# Substitutions in a minibinder against a Staphylococcus head-tail connector protein

The target is the Staphylococcus head-tail connector protein: MHLDSIKLWLKVDYGYEDSLINELIESAISELKLSGVPEYEEGAAEYPLYKTAIKYIIARDFESRGYVGDGSKSKSFNDKALKNLILKLKEW

The starting minibinder is: SMSDAELEAEILRAAAGDDEDDERAALRLADRYLRRFLRRGLISRDVYREMRRLFRLDYRRARSPELRRREFADLLAAVRALAAV

Structure prediction before any mutation:
Amino acid sequence: MHLDSIKLWLKVDYGYEDSLINELIESAISELKLSGVPEYEEGAAEYPLYKTAIKYIIARDFESRGYVGDGSKSKSFNDKALKNLILKLKEW
Amino acid sequence: SMSDAELEAEILRAAAGDDEDDERAALRLADRYLRRFLRRGLISRDVYREMRRLFRLDYRRARSPELRRREFADLLAAVRALAAV
Repeated sequence: MHLDSIKLWLKVDYGYEDSLINELIESAISELKLSGVPEYEEGAAEYPLYKTAIKYIIARDFESRGYVGDGSKSKSFNDKALKNLILKLKEW
Repeated sequence: SMSDAELEAEILRAAAGDDEDDERAALRLADRYLRRFLRRGLISRDVYREMRRLFRLDYRRARSPELRRREFADLLAAVRALAAV
């Protein structure tokens, strides 16, 4: 499965090299697999929700790296929404 | 009043726009769509907040009107999937 739109999305925001972008995507895929959600390909009925979960994890991971002001970390991530996405994907 | 499908069409038309008025319209209409699902009990408040945030991120980050429209279509499909019984 290609996540090319996610790669473009990440390049626009951070300008990361392709290898780093691939690592972020693979990390998100692995987190979902560990939670019981397999990979889905474009065309599968689950794909829009799966893609959304991938985007959510990547956005969370970008935020956890960021600092606001003079070094304080942002902790605005909401795990309940991700758990709902995972539950729906597992019970498809 | 507009059906869910008619509102989706309006959201996608606005997402294909290029100026600040189109952004405000796209995000306002997406929020209206999400609030319908929230009021119907089809999505939780936590899901509502995070989907609203993802619409904002996709609008800001998409490079072209075609990509923005496609990303919004995928998010709308995700909302429908979350709402399905």

All structures here are computed, so every effect on binding is a prediction rather than a measurement.

## Round 1: A78V

The binder's Ala78, in helix 4, rests against target Leu49 and Thr52. Is the binder predicted to bind better with A78V?

No, far worse, and the starting design remains the parent. No reliable complex emerges, perhaps because branched valine needs more room than this spot offers.

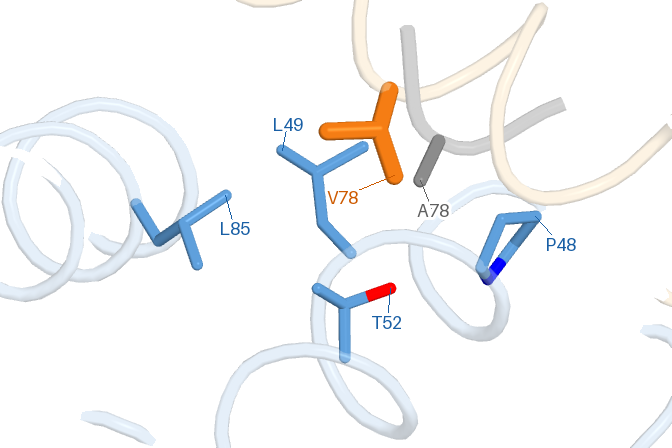
A78V beside target Pro48, Leu49, Thr52 and Leu85, with the old side chain gray, the new one orange and target residues blue. Here and below, any dashes link polar atoms that lie close in one sampled model; the text goes by what most predictions agree on, which may be fewer bonds.

## Round 2: M51G

Met51, in binder helix 3, lies against target Thr52. Is M51G something I'd regret ordering?

Probably; predicted binding gets worse, and the binder's placement becomes uncertain. Glycine removes the packing side chain and tends to loosen helices, and either effect could be responsible.

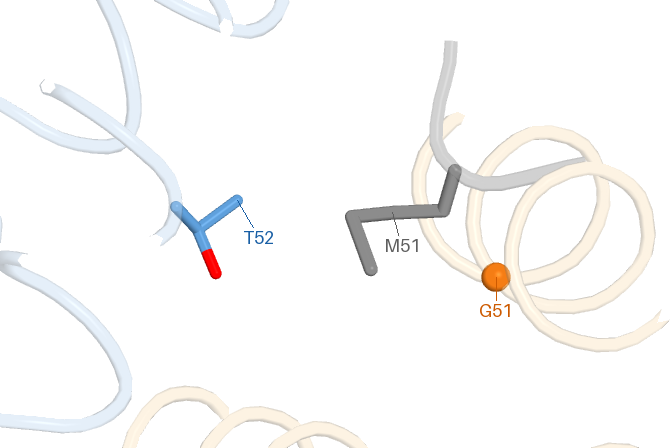
M51G next to target Thr52.

## Round 3: E71H

Glu71, in binder helix 4, hydrogen-bonds to target Ser5 and forms salt bridges with Lys51 and Lys55. Does E71H cost us anything in modeled binding?

Yes, it is predicted to weaken. Histidine meets target Trp9 and hydrogen-bonds to Lys55, while binder Asp74 gains packing against target Lys51. These contacts apparently cannot replace the charge pairing that a mostly neutral histidine gives up.

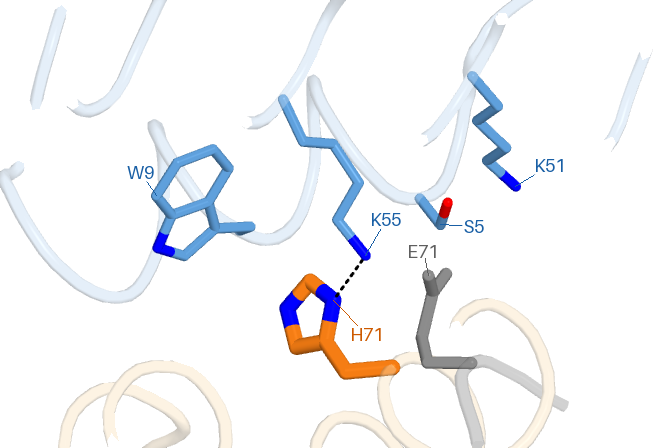
E71H among target Ser5, Trp9, Lys51 and Lys55.

## Round 4: L54F

Leu54, in binder helix 3, only grazes target Thr52. Does L54F reduce predicted affinity?

No, it seems steady, and the parent is kept. The ring reaches target Thr52, Lys55 and Tyr56, but binder Ala78 loses its contact with that threonine, so the changes may cancel.

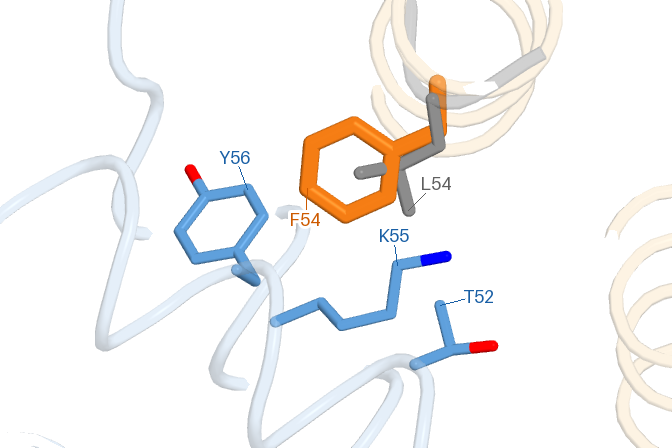
L54F with target Thr52, Lys55 and Tyr56.

## Round 5: A78M

Say we engineer A78M into the binder, replacing the alanine against target Leu49 and Thr52. Gain, loss, or no real change?

A large predicted loss of binding, with no convincing bound arrangement. Flexible methionine fares like branched valine, which suggests that size is the problem.

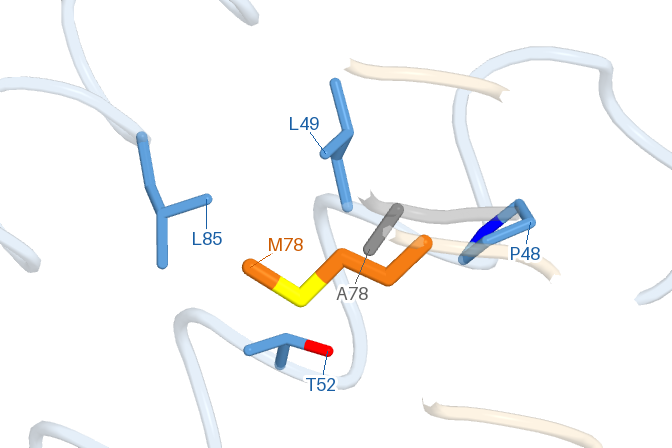
A78M near target Pro48, Leu49, Thr52 and Leu85.

## Round 6: D74E

Asp74, in binder helix 4, forms a salt bridge with target Lys51. Is binding expected to be better with D74E?

No, about the same, so the parent keeps aspartate. Glutamate preserves the bridge and packs against the lysine, and binder Asp58 gains a hydrogen bond to target Trp9. The longer acid also approaches target Glu42, where repulsion may offset those additions.

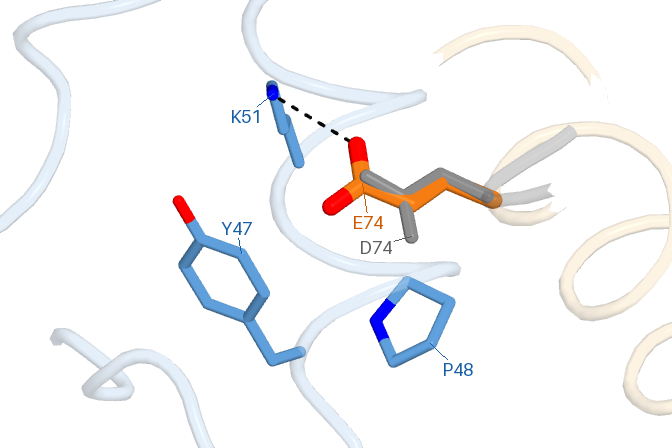
D74E alongside target Tyr47, Pro48 and Lys51.

## Round 7: L82E

Leu82, in binder helix 4, nestles against target Leu49, Leu85 and Lys88. Would I regret ordering L82E?

Probably; computed binding gets much worse, and the binder has no dependable placement. Burying a charge between leucines likely costs more than the nearby lysine could repay.

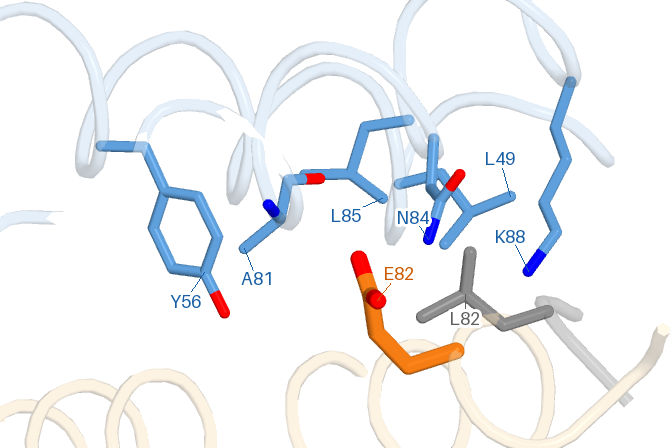
L82E amid target residues including Leu49, Leu85 and Lys88.

## Round 8: D74N

Does D74N, which replaces the binder aspartate paired with target Lys51, cost us any predicted binding?

Yes, a great deal, and the structure of the complex is left in doubt. Asparagine has nearly the same shape but no charge, pointing to the salt bridge as the important feature.

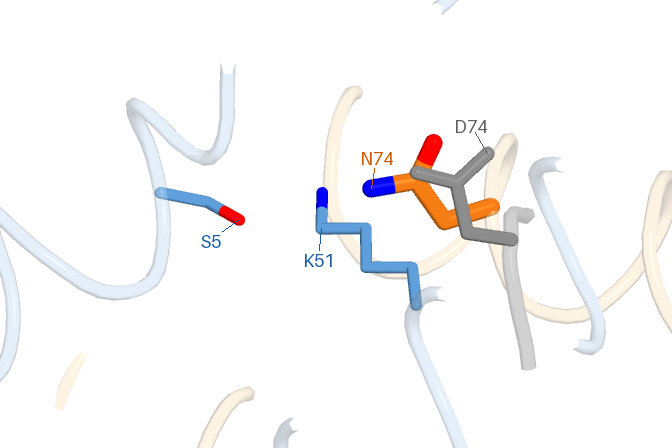
D74N with target Ser5 and Lys51.

## Round 9: V47L

Val47, in binder helix 3, touches target Asn84. Does V47L lower the computed affinity?

No, it appears level, and valine stays. Leucine spreads across target Ala81, Asn84 and Leu85, but binder Asp46 loses its hydrogen bond to target Asn78, possibly an even trade.

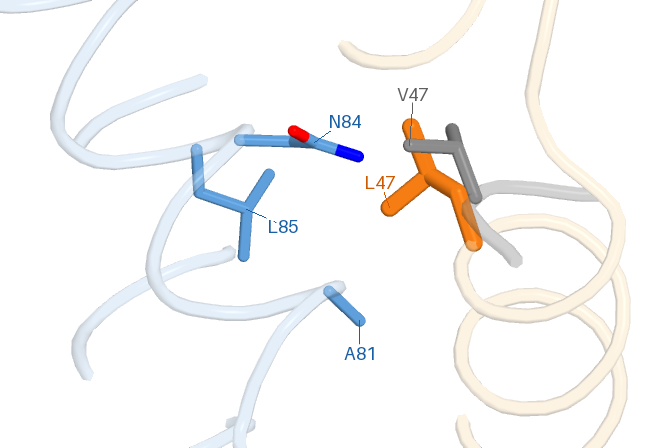
V47L beside target Ala81, Asn84 and Leu85.

## Round 10: S44N

Ser44, in a binder loop, hydrogen-bonds to target Asn84. Say we introduce S44N: does binding rise, fall or hold?

No real change is predicted, and the parent stands. The new asparagine only brushes target Asn84, suggesting that the original hydrogen bond contributes little.

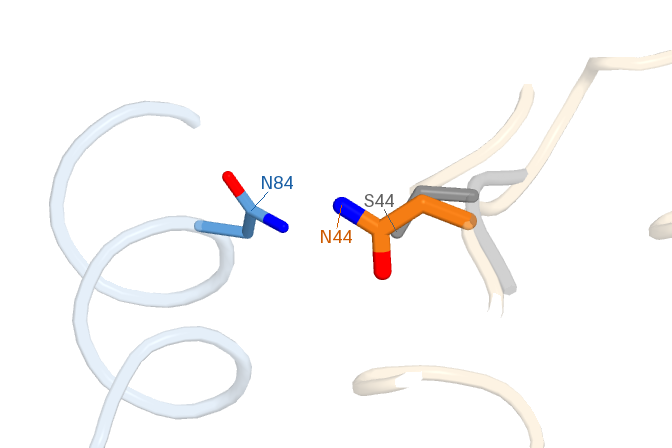
S44N near target Asn84.

## Round 11: D58T

Asp58, in binder helix 3, makes a salt bridge with target Lys55. Does the modeled binder hold the target better with D58T?

No, far worse, and no trustworthy complex is found. Losing the charge pair is a likely cause, though threonine's poor fit in helices may contribute.

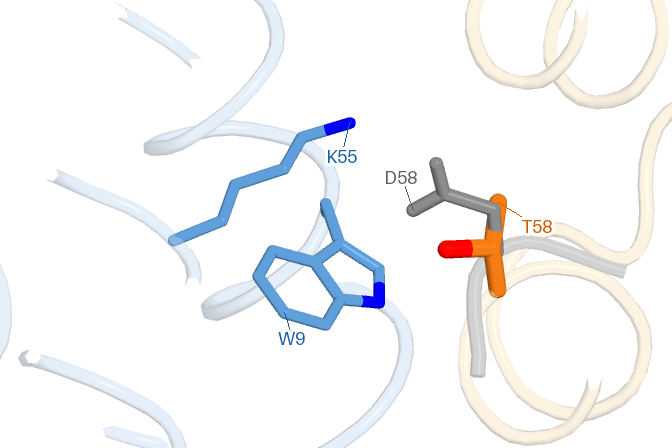
D58T with target Trp9 and Lys55.

## Round 12: D74M

The binder's Asp74 pairs with target Lys51 in the parent. Is D74M an order I'd regret?

Probably; predicted binding drops sharply, with no well-defined docking. Methionine and asparagine differ greatly, yet both do badly where glutamate is tolerated, so this position seems to need a negative charge.

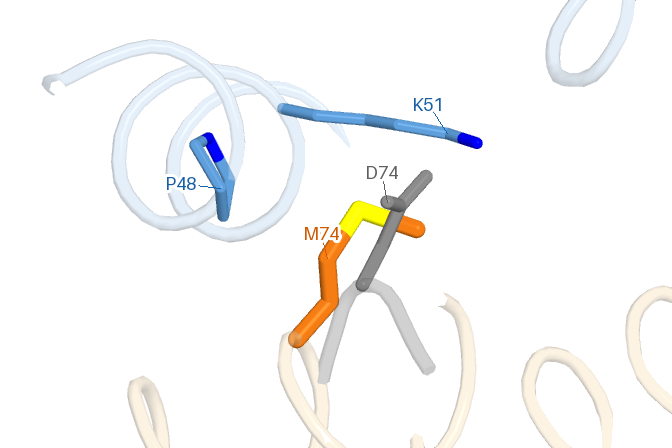
D74M next to target Pro48 and Lys51.

## Round 13: L67Y

Leu67, in binder helix 4, scarcely reaches target Ser5. Does L67Y come at a cost?

No cost; predicted binding holds, and the parent is unchanged. Tyrosine hydrogen-bonds to the backbone of target Ser5 and leans on Leu8, while binder Asp58 gains a hydrogen bond to target Trp9. The contacts do not explain why no benefit follows.

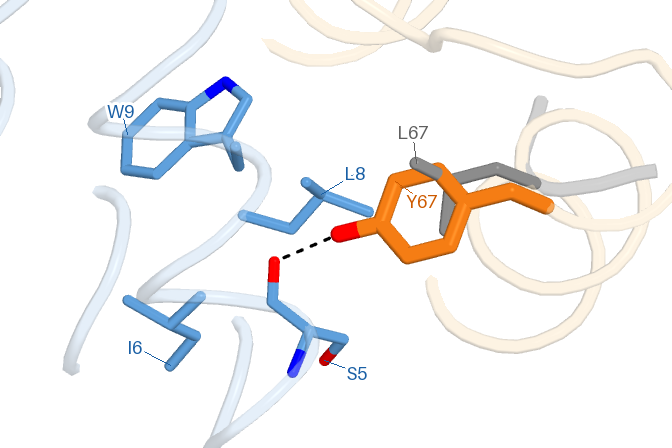
L67Y alongside target Ser5, Ile6, Leu8 and Trp9.

## Round 14: R53K

Arg53, in binder helix 3, forms a salt bridge with target Glu63. Does R53K reduce the expected affinity?

No, it looks steady, and arginine is retained. Lysine makes the same bridge, so either positive side chain appears to serve.

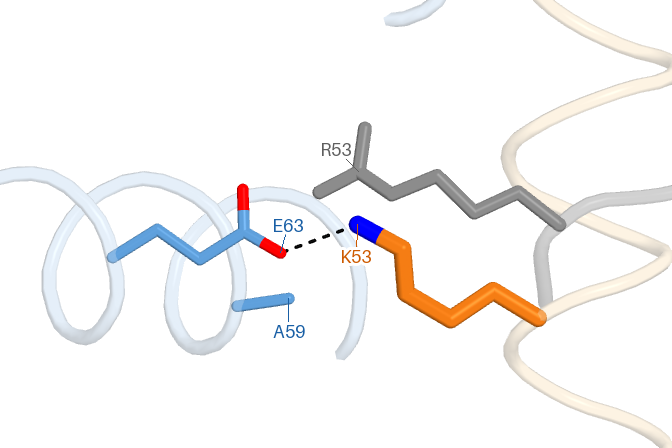
R53K near target Ala59 and Glu63.

## Round 15: A81R

Ala81, in binder helix 4, contacts target Leu49 and Trp92, and its backbone hydrogen-bonds to target Lys88. Suppose we build in A81R: gain, loss, or neither?

A loss in predicted binding. Arginine keeps the packing but not the backbone hydrogen bond. Its bulk may shift the helix end, and its charge may be unwelcome near the lysine.

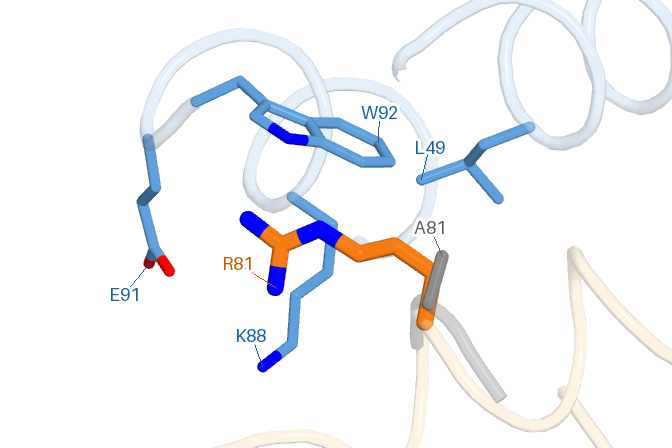
A81R among target Leu49, Lys88, Glu91 and Trp92.

## Round 16: A84N

Ala84, in the binder's C-terminal loop, hydrogen-bonds through its backbone to target Lys88. Is the binder predicted to bind better with A84N?

Yes, better, and this design becomes the parent. Asparagine also hydrogen-bonds to target Lys88, and its polar amide plausibly suits the lysine's charged tip better than a methyl group does.

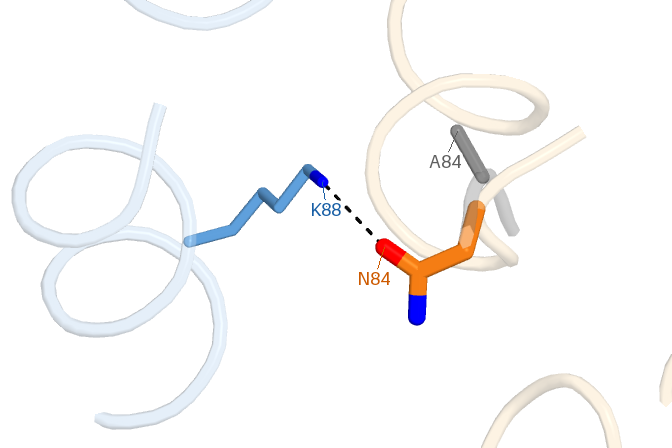
A84N beside target Lys88.

## Round 17: A81N

In the parent carrying A84N, binder Ala81 sits against target Trp92. Would I be sorry to have ordered A81N?

Probably; modeled binding gets far worse, so alanine stays. The binder cannot be placed reliably. Since arginine also hurts here, a small, nonpolar, helix-favoring residue may fit best against the tryptophan.

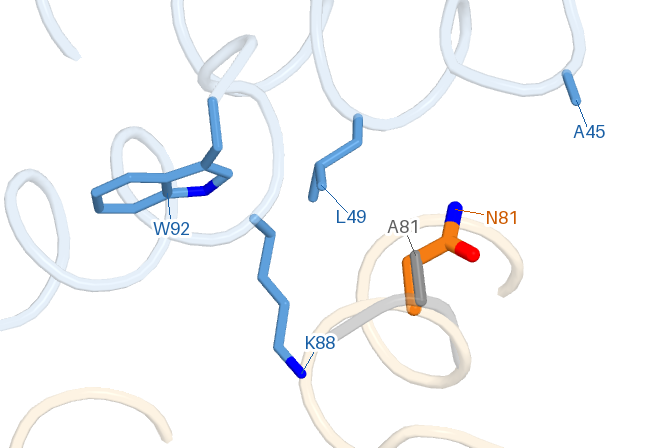
A81N with target Ala45, Leu49, Lys88 and Trp92.

## Round 18: E50A

Glu50, in binder helix 3, lies against target Tyr56 and Ala81. Does adding E50A to the parent cost us anything?

No, it brings a large predicted gain in binding and is carried forward. Alanine keeps only the contact with target Tyr56. The glutamate has no salt bridge to the target, so removing it may avoid burying an unpaired charge while also favoring the helix.

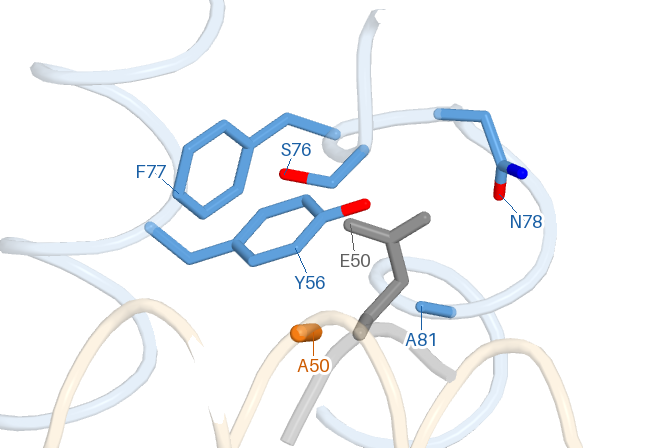
E50A amid target Tyr56, Ser76, Phe77, Asn78 and Ala81.

## The design with E50A/A84N

The best design overall carries E50A/A84N and is predicted to bind far better than the start: SMSDAELEAEILRAAAGDDEDDERAALRLADRYLRRFLRRGLISRDVYRAMRRLFRLDYRRARSPELRRREFADLLAAVRALANV

Its interface is modeled with confidence and rests mainly on binder helices 3 and 4. Contacts absent at the start include binder Leu57 against target Ser5, Ile6 and Trp9, and a salt bridge from binder Arg70 to target Glu42.

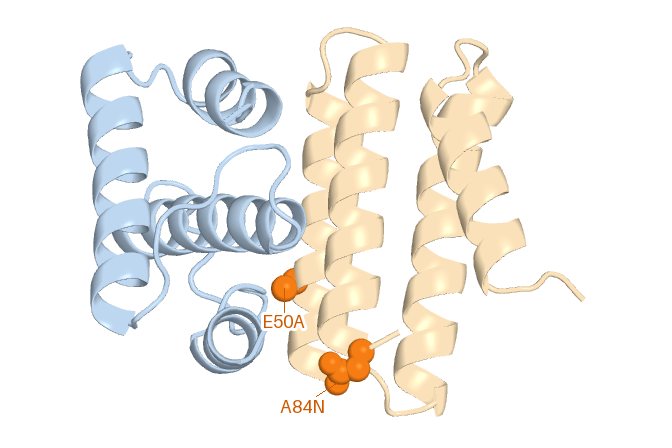
The whole final complex, with the target pale blue, the binder pale orange and the E50A/A84N side chains as orange spheres.

## What does this target want from a binder?

The predictions favor acidic side chains at binder positions 58, 71 and 74, facing target Lys51 and Lys55. They also favor close nonpolar packing: binder Met51 and Ala78 against target Thr52, binder Ala81 against target Trp92, and binder Leu82 against target Leu49 and Leu85. The modeled gains come from a small, uncharged residue at binder position 50, beside target Tyr56, and a polar amide at binder position 84, beside target Lys88.

Binder positions 44, 47, 53, 54 and 67 tolerate the substitutions tried, though extra contacts there bring no computed advantage. The predictions argue against neutralizing the lysine-facing acids, enlarging binder Ala78 or Ala81, reducing binder Met51 to glycine, or putting an acid in place of binder Leu82.